# Designing a nanobody against an EthD domain-containing protein

The target is an EthD domain-containing protein from a Myxococcales bacterium.

Target sequence: MTRLAEIDRLVLWVGSASEANSAGEGSTIASFPRDSALGGSLLTYGTSSGVPRALLESLRLPEQPTLLAVWVPPPEIEPSGLVEAFEAHFQAGLGERNAVTHFIASYAHTGRLATTNTSESLAGLMVALTDCSNPSDVDAFQDWYDEVHAPEALAPGIYATARRFLRTSPATPGSGIRAAEFLALYESKQPGAEAFAEIFSAEHRPPSPLHPSCRVRAVWAFDRL

Starting nanobody, numbered sequentially along the chain: QVKLEESGGGLVQAGGSLRLSCAASGRTSSIYADGWFRQTPGKERELVAAIDWSQLYTHYADSVKGRFTISRDNAKSTVYLQMNSLKPEDTAVYYCAAVLFYEDNLYWGPGTQVTVSS

Every structure and binding effect here is computed rather than measured.

## CDR2 and its neighbors

Step 1 is W53E+V99S+L100S. Binder Trp53 rests against target Phe196, Phe200 and Val219, binder Val99 meets target Val51, Leu55 and Leu59, and binder Leu100 grazes target Val51. Predicted binding is far weaker, so the starting design remains the parent sequence, the one that receives the next changes. No reliable complex emerges, plausibly because charged and polar side chains suit these greasy surfaces poorly.

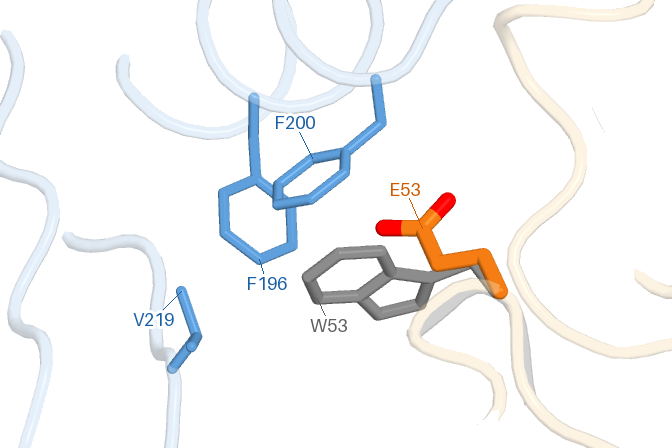
W53E on the parent's pose near target Phe196, Phe200 and Val219, with the old side chain gray, the new one orange and target residues blue. Here and below, any dashes link polar atoms that lie close in one sampled model; the text follows the consensus of the predictions, so the two can differ.

Step 2 is Y32N+I51T. Binder Tyr32 touches target Val51 and Leu56 and hydrogen-bonds to Gln64, while binder Ile51 just reaches target Leu61. The calculation disfavors the pair. Binder Asn32 keeps the hydrogen bond but loses target Leu56, suggesting that the ring's nonpolar bulk is useful.

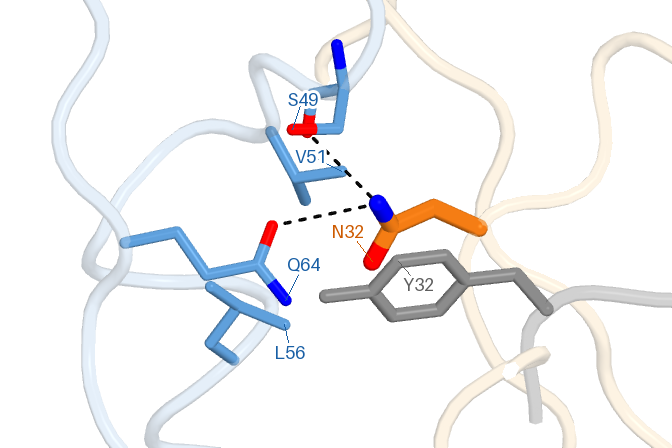
Y32N beside target Val51, Leu56 and Gln64.

Step 3, W53M+L56Y+V99A, revisits binder Trp53 and Val99 on their hydrophobic patches and alters binder Leu56, which touches target Val216. This variant is predicted to bind far better and becomes the parent sequence.

Binder Tyr56 now spans target Phe200, Leu210, Val216 and Val219. Binder Met53 fits against target Phe196, Ala197 and Phe200, its backbone hydrogen-bonding to Arg205, while binder Ala99 retains target Leu55. Binder Tyr57 also gains a hydrogen bond to the target's Val219 backbone. Flexible methionine may make room for the new ring to cover more hydrophobic surface, though no change is tested alone.

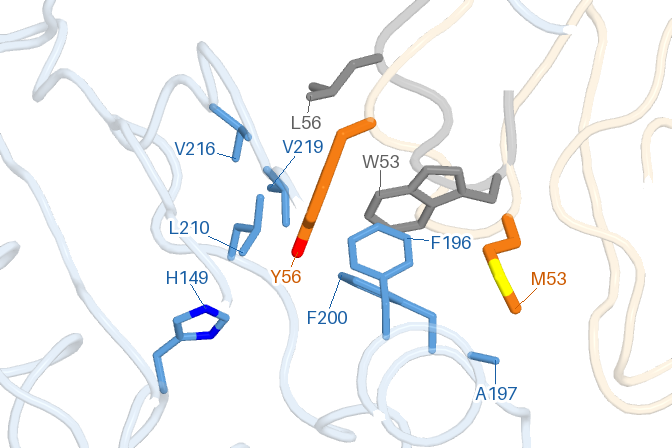
W53M+L56Y among target Phe196, Phe200, Leu210, Val216 and Val219.

Step 4 is A33I+S54Y+Y56L. Binder Ala33 brushes target Leu56, Leu59 and Leu61, binder Ser54 meets target Phe200 and Arg205, and binder Tyr56 covers the patch around target Val216. The combination is strongly disfavored. It yields no dependable pose, so crowding by the enlarged side chains and loss of the ring are only possible causes.

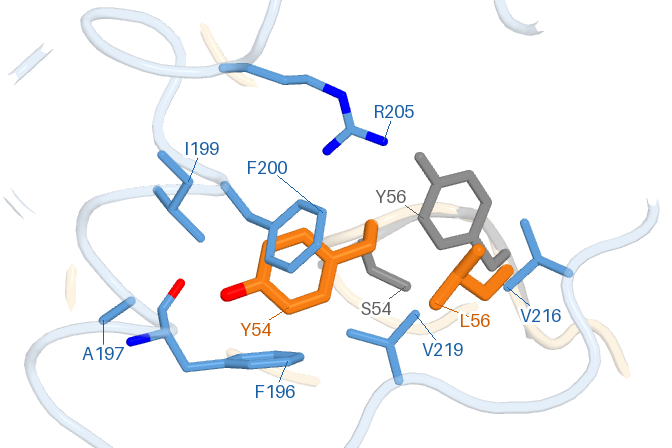
S54Y+Y56L on the parent's pose, near target Phe200, Arg205 and Val216.

Step 5, Y56G+F101L, removes that same ring and replaces binder Phe101, which lies on target Ala193 and Ala197. Predicted binding is much weaker. Binder Gly56 scarcely reaches target Val216, whereas binder Leu101 still meets target Ala197. The uncovered hydrophobic patch seems the likelier cost.

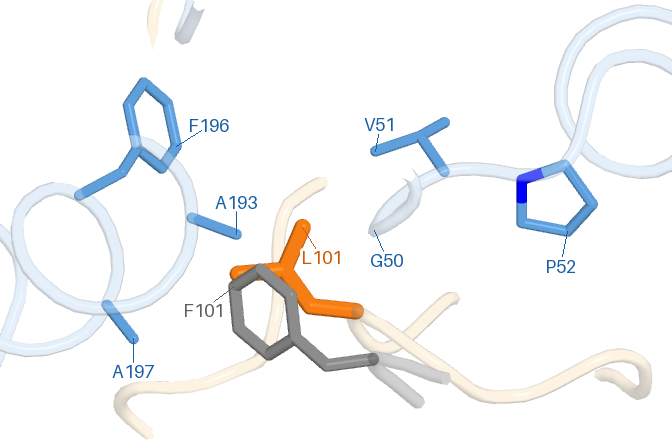
F101L near target Ala193, Phe196 and Ala197.

## CDR3 and the surrounding contacts

Step 6, F101L+N105M, again replaces the ring lying on target Ala193 and Ala197, together with binder Asn105, which skims target Leu55. The pair is predicted to be helpful and enters the parent sequence. Binder Leu101 contacts target Ala193 and Glu194, binder Tyr32 gains target Ala193, and binder Met105 stays peripheral. Some hydrogen bonds disappear elsewhere, so the contacts do not fully explain the gain. Still, leucine appears acceptable here, which points to Y56G as the problem in step 5.

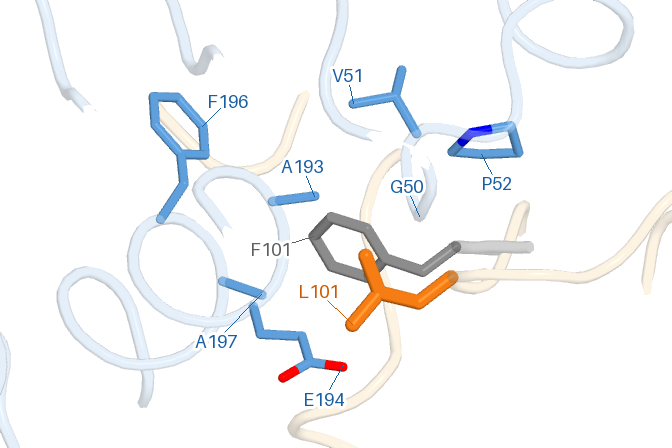
F101L beside target Ala193, Glu194 and Ala197.

Step 7 is S29N+H59N+L106M. Binder Ser29 grazes target Ala197, binder His59 lies against target Arg60 and hydrogen-bonds to its backbone, and binder Leu106 touches target Leu55. The variant is predicted to bind worse. Binder Asn29 remains marginal and Asn59 lacks the hydrogen bond, a loss that may outweigh binder Met106 reaching target Leu59.

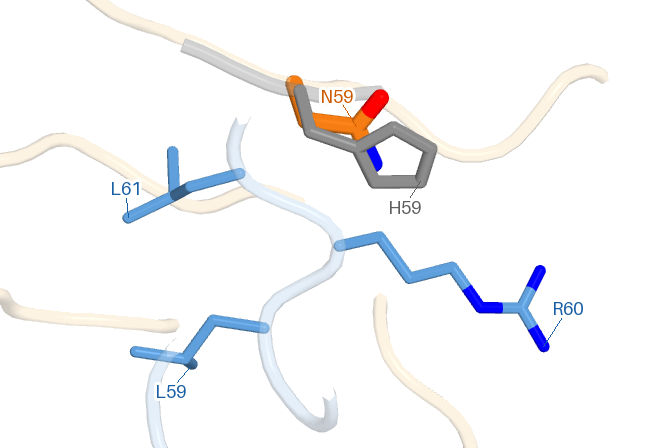
H59N beside target Leu59, Arg60 and Leu61.

Step 8 is S29F+Y56A+Y102F. Besides the binder's peripheral Ser29 and well-packed Tyr56, it alters Tyr102, which contacts target Ser49, Gly50 and Glu194. That tyrosine hydrogen-bonds to Glu194 and, backbone to backbone, to Gly50. The calculation strongly disfavors the set. Binder Phe102 keeps the backbone bond but, lacking a hydroxyl, loses target Glu194, and binder Ala56 gives up target Leu210 and Val219. Both losses probably matter, despite binder Phe29 settling on target Ala197 and Ser201.

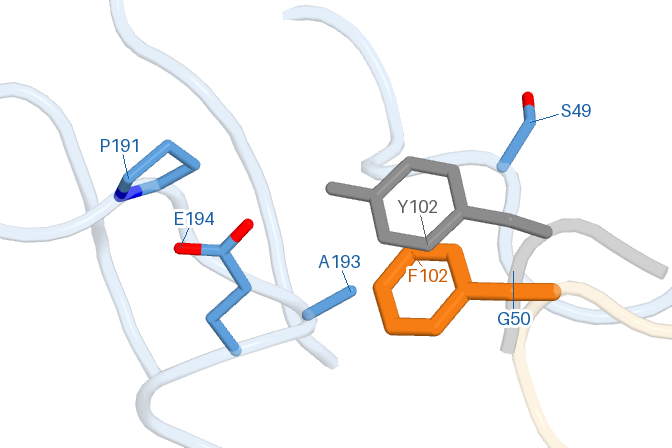
Y102F near target Ser49, Gly50, Ala193 and Glu194.

Step 9, L101N+Y102R, replaces the neighboring binder residues that together bridge target Gly50, Ala193 and Glu194. It is predicted to be very harmful, and the binder cannot be placed with confidence. Arginine might seem a natural partner for target Glu194, but opposite charges need suitable geometry, and nonpolar packing is probably lost too.

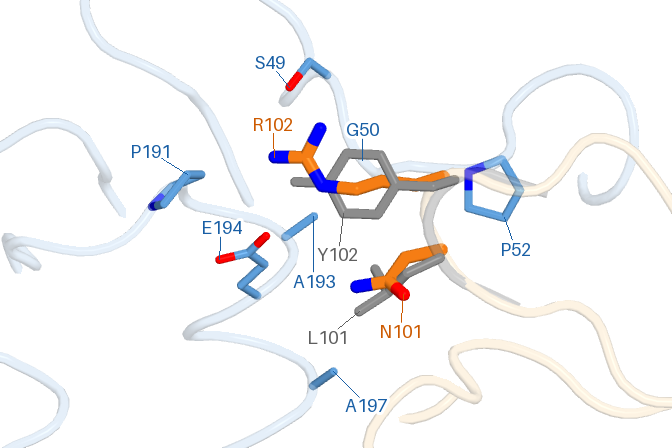
L101N+Y102R on the parent's pose, near target Gly50, Ala193 and Glu194.

Step 10 is G35A+Y102E. Binder Gly35 lies just within reach of target Leu59, and binder Tyr102 links target Gly50 and Glu194. Predicted binding is far weaker. The binder shifts, its Ala35 adds little, and its Glu102 only brushes target Gly50 and Val51. Repulsion from target Glu194 may compound the lost hydrogen bonds.

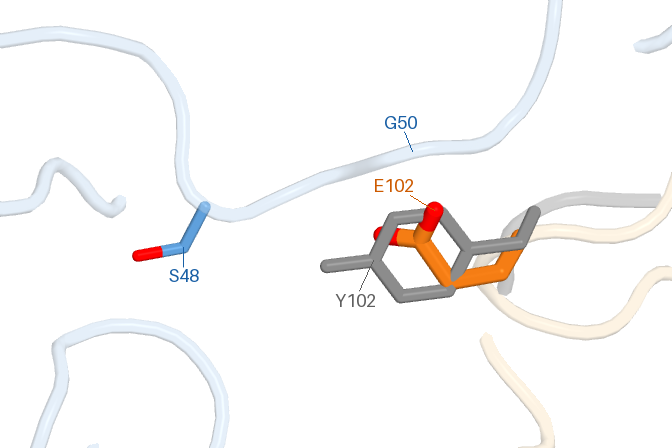
Y102E near target Ser48 and Gly50, with the parent overlaid on the new pose.

Step 11 is A33I+Y102P+L106F. Binder Ala33 sits near target Leu56, Leu59 and Leu61, binder Tyr102 pairs with the target's Gly50 backbone, and binder Leu106 meets target Leu55. The variant is predicted to bind much worse, with no trustworthy pose to inspect. Proline has neither a backbone NH nor a hydroxyl to donate, and isoleucine may crowd the target's leucines, as suspected in step 4.

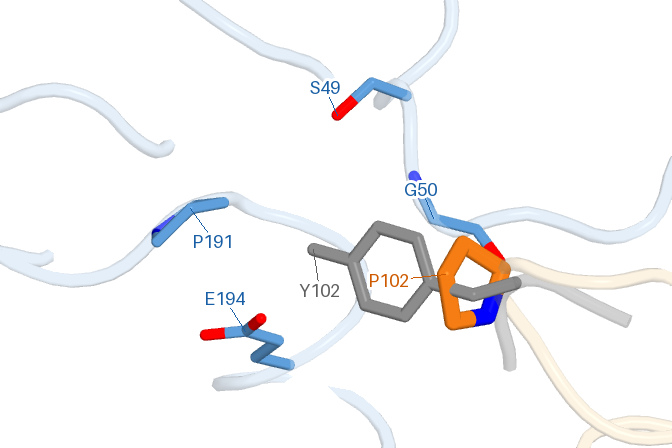
Y102P on the parent's pose, near target Ser49, Gly50 and Glu194.

Step 12 is S54H+T58D+L101K. Binder Ser54 touches target Phe196 and Phe200, binder Thr58 skims target Leu61 and Pro62, and binder Leu101 meets target Ala193 and Glu194. These changes are heavily disfavored. Binder Lys101 drifts toward target Gly50 instead of pairing with Glu194, binder Asp58 stays marginal, and binder His54 and Met53 both lose target Phe200. A looser fit along that target helix is the likely cause.

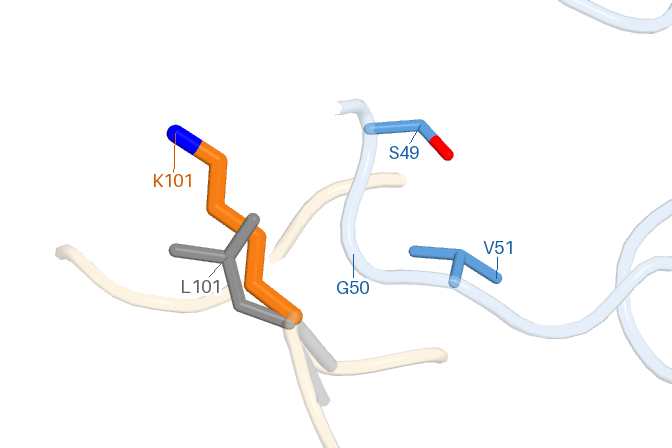
L101K near target Ser49, Gly50 and Val51, with the parent overlaid on the new pose.

## CDR2 along the target strand and the Arg60 loop

Step 13 is Y56F+Y57F+H59Y. Binder Tyr56 covers target Leu210, Val216 and Val219. Binder Tyr57 touches target Pro62 and Gln64 and hydrogen-bonds to Trp220 and the Val219 backbone, while binder His59 bonds to target Arg60. Predicted binding is stronger, and all three changes join the parent sequence.

Binder Phe56 adds target Phe200, binder Phe57 lies on target Pro62, Arg217 and Ala218, and binder Tyr59 rests against target Arg60. The old residues' hydrogen bonds are gone. Better packing may compensate, since an interface hydrogen bond often merely replaces one made with water.

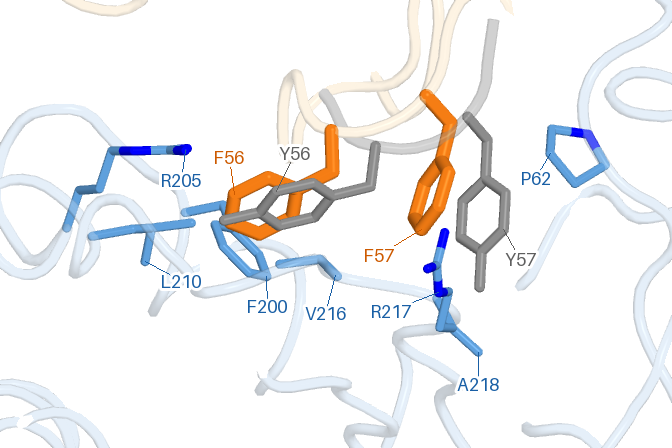
Y56F+Y57F among target Pro62, Phe200, Leu210, Val216 and Ala218.

Step 14 is G35V+F57Y+Y59D. Binder Gly35 is near target Leu59, binder Phe57 lies on target Pro62 and the strand, and binder Tyr59 is against target Arg60. The set is predicted to be very harmful. Binder Val35 reaches target Leu59, binder Tyr57 bonds to target Trp220, and binder Asp59 touches target Arg60 without a modelled salt bridge. However, binder Ala50 loses target Leu59 and binder Tyr32 loses target Pro52 and Phe196, hinting that valine displaces existing packing.

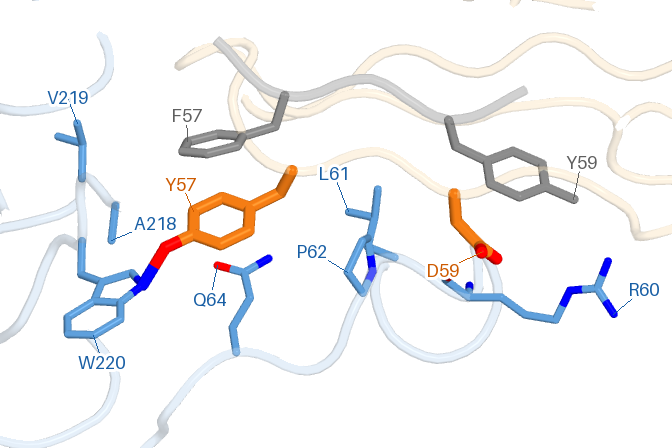
F57Y+Y59D near target Arg60, Pro62, Gln64 and Trp220.

Step 15 is G35L+F56Y+L100H. Binder Gly35 and Leu100 graze target Leu59 and Pro52, respectively, and binder Phe56 fills the patch around target Val216. The variant is predicted to bind far worse and has no reliable pose. Tyrosine served well at binder position 56 earlier, so suspicion falls on bulk at 35, although binder His100 may contribute.

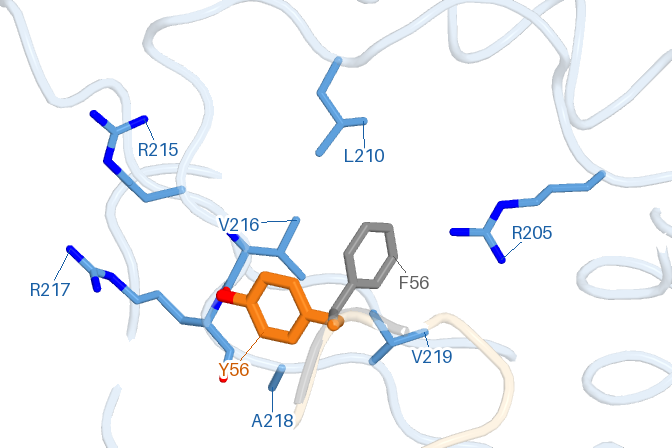
F56Y on the parent's pose, near target Leu210, Val216 and Val219.

## CDR3 and the CDR1 edge

Step 16 is S29N+Y102F+L106Y. Binder Ser29 skims target Ala197, binder Tyr102 bonds to target Gly50 and Glu194, and binder Leu106 touches target Leu55. Predicted binding is much weaker. Binder Asn29 makes no lasting contact, and binder Phe102 and Tyr106 hardly reach the target. As in step 8, the missing hydroxyl is a plausible cause, here alongside lost packing on target Leu55.

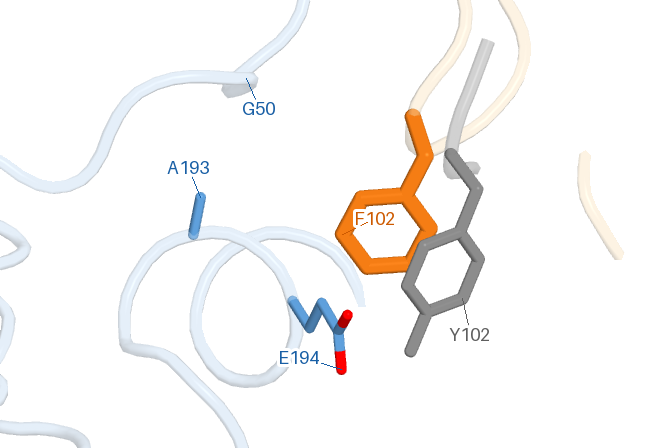
Y102F near target Gly50, Ala193 and Glu194, with the parent overlaid on the new pose.

## The whole interface

The best design comes from step 13. It carries W53M+L56F+Y57F+H59Y+V99A+F101L+N105M and is predicted to bind far better than the start.

Final sequence: QVKLEESGGGLVQAGGSLRLSCAASGRTSSIYADGWFRQTPGKERELVAAIDMSQFFTYYADSVKGRFTISRDNAKSTVYLQMNSLKPEDTAVYYCAAALLYEDMLYWGPGTQVTVSS

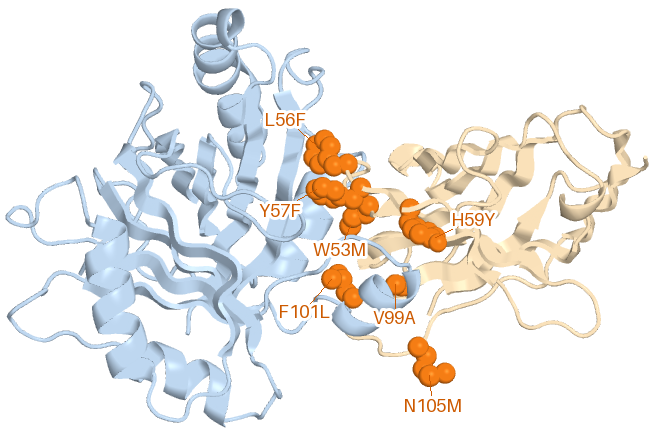
The final complex, with the target pale blue, the binder pale orange and side chains that differ from the start as orange spheres.

The predictions favor a largely hydrophobic CDR2. That means an aromatic ring at binder position 56 over target Phe200, Leu210, Val216 and Val219, methionine at binder 53 against the target's Phe196 helix, and rings at binder 57 and 59 beside target Pro62 and Arg60. Binder Tyr32 covers target Val51 and Leu56, while binder Phe37, Leu47 and Ala50 surround target Leu59.

In CDR3, they favor tyrosine at 102, bonded to target Gly50 and Glu194, and nonpolar side chains nearby: binder Leu101 on target Ala193, and binder Ala99 and Leu106 on target Leu55.

They disfavor binders that enlarge Ala33, Gly35 or Ser54, shrink position 56, replace Tyr102, or put a charge at 53, 59 or 101. Because the changes came in groups, each of these preferences is an inference, best supported where it recurs, at binder positions 35, 56 and 102.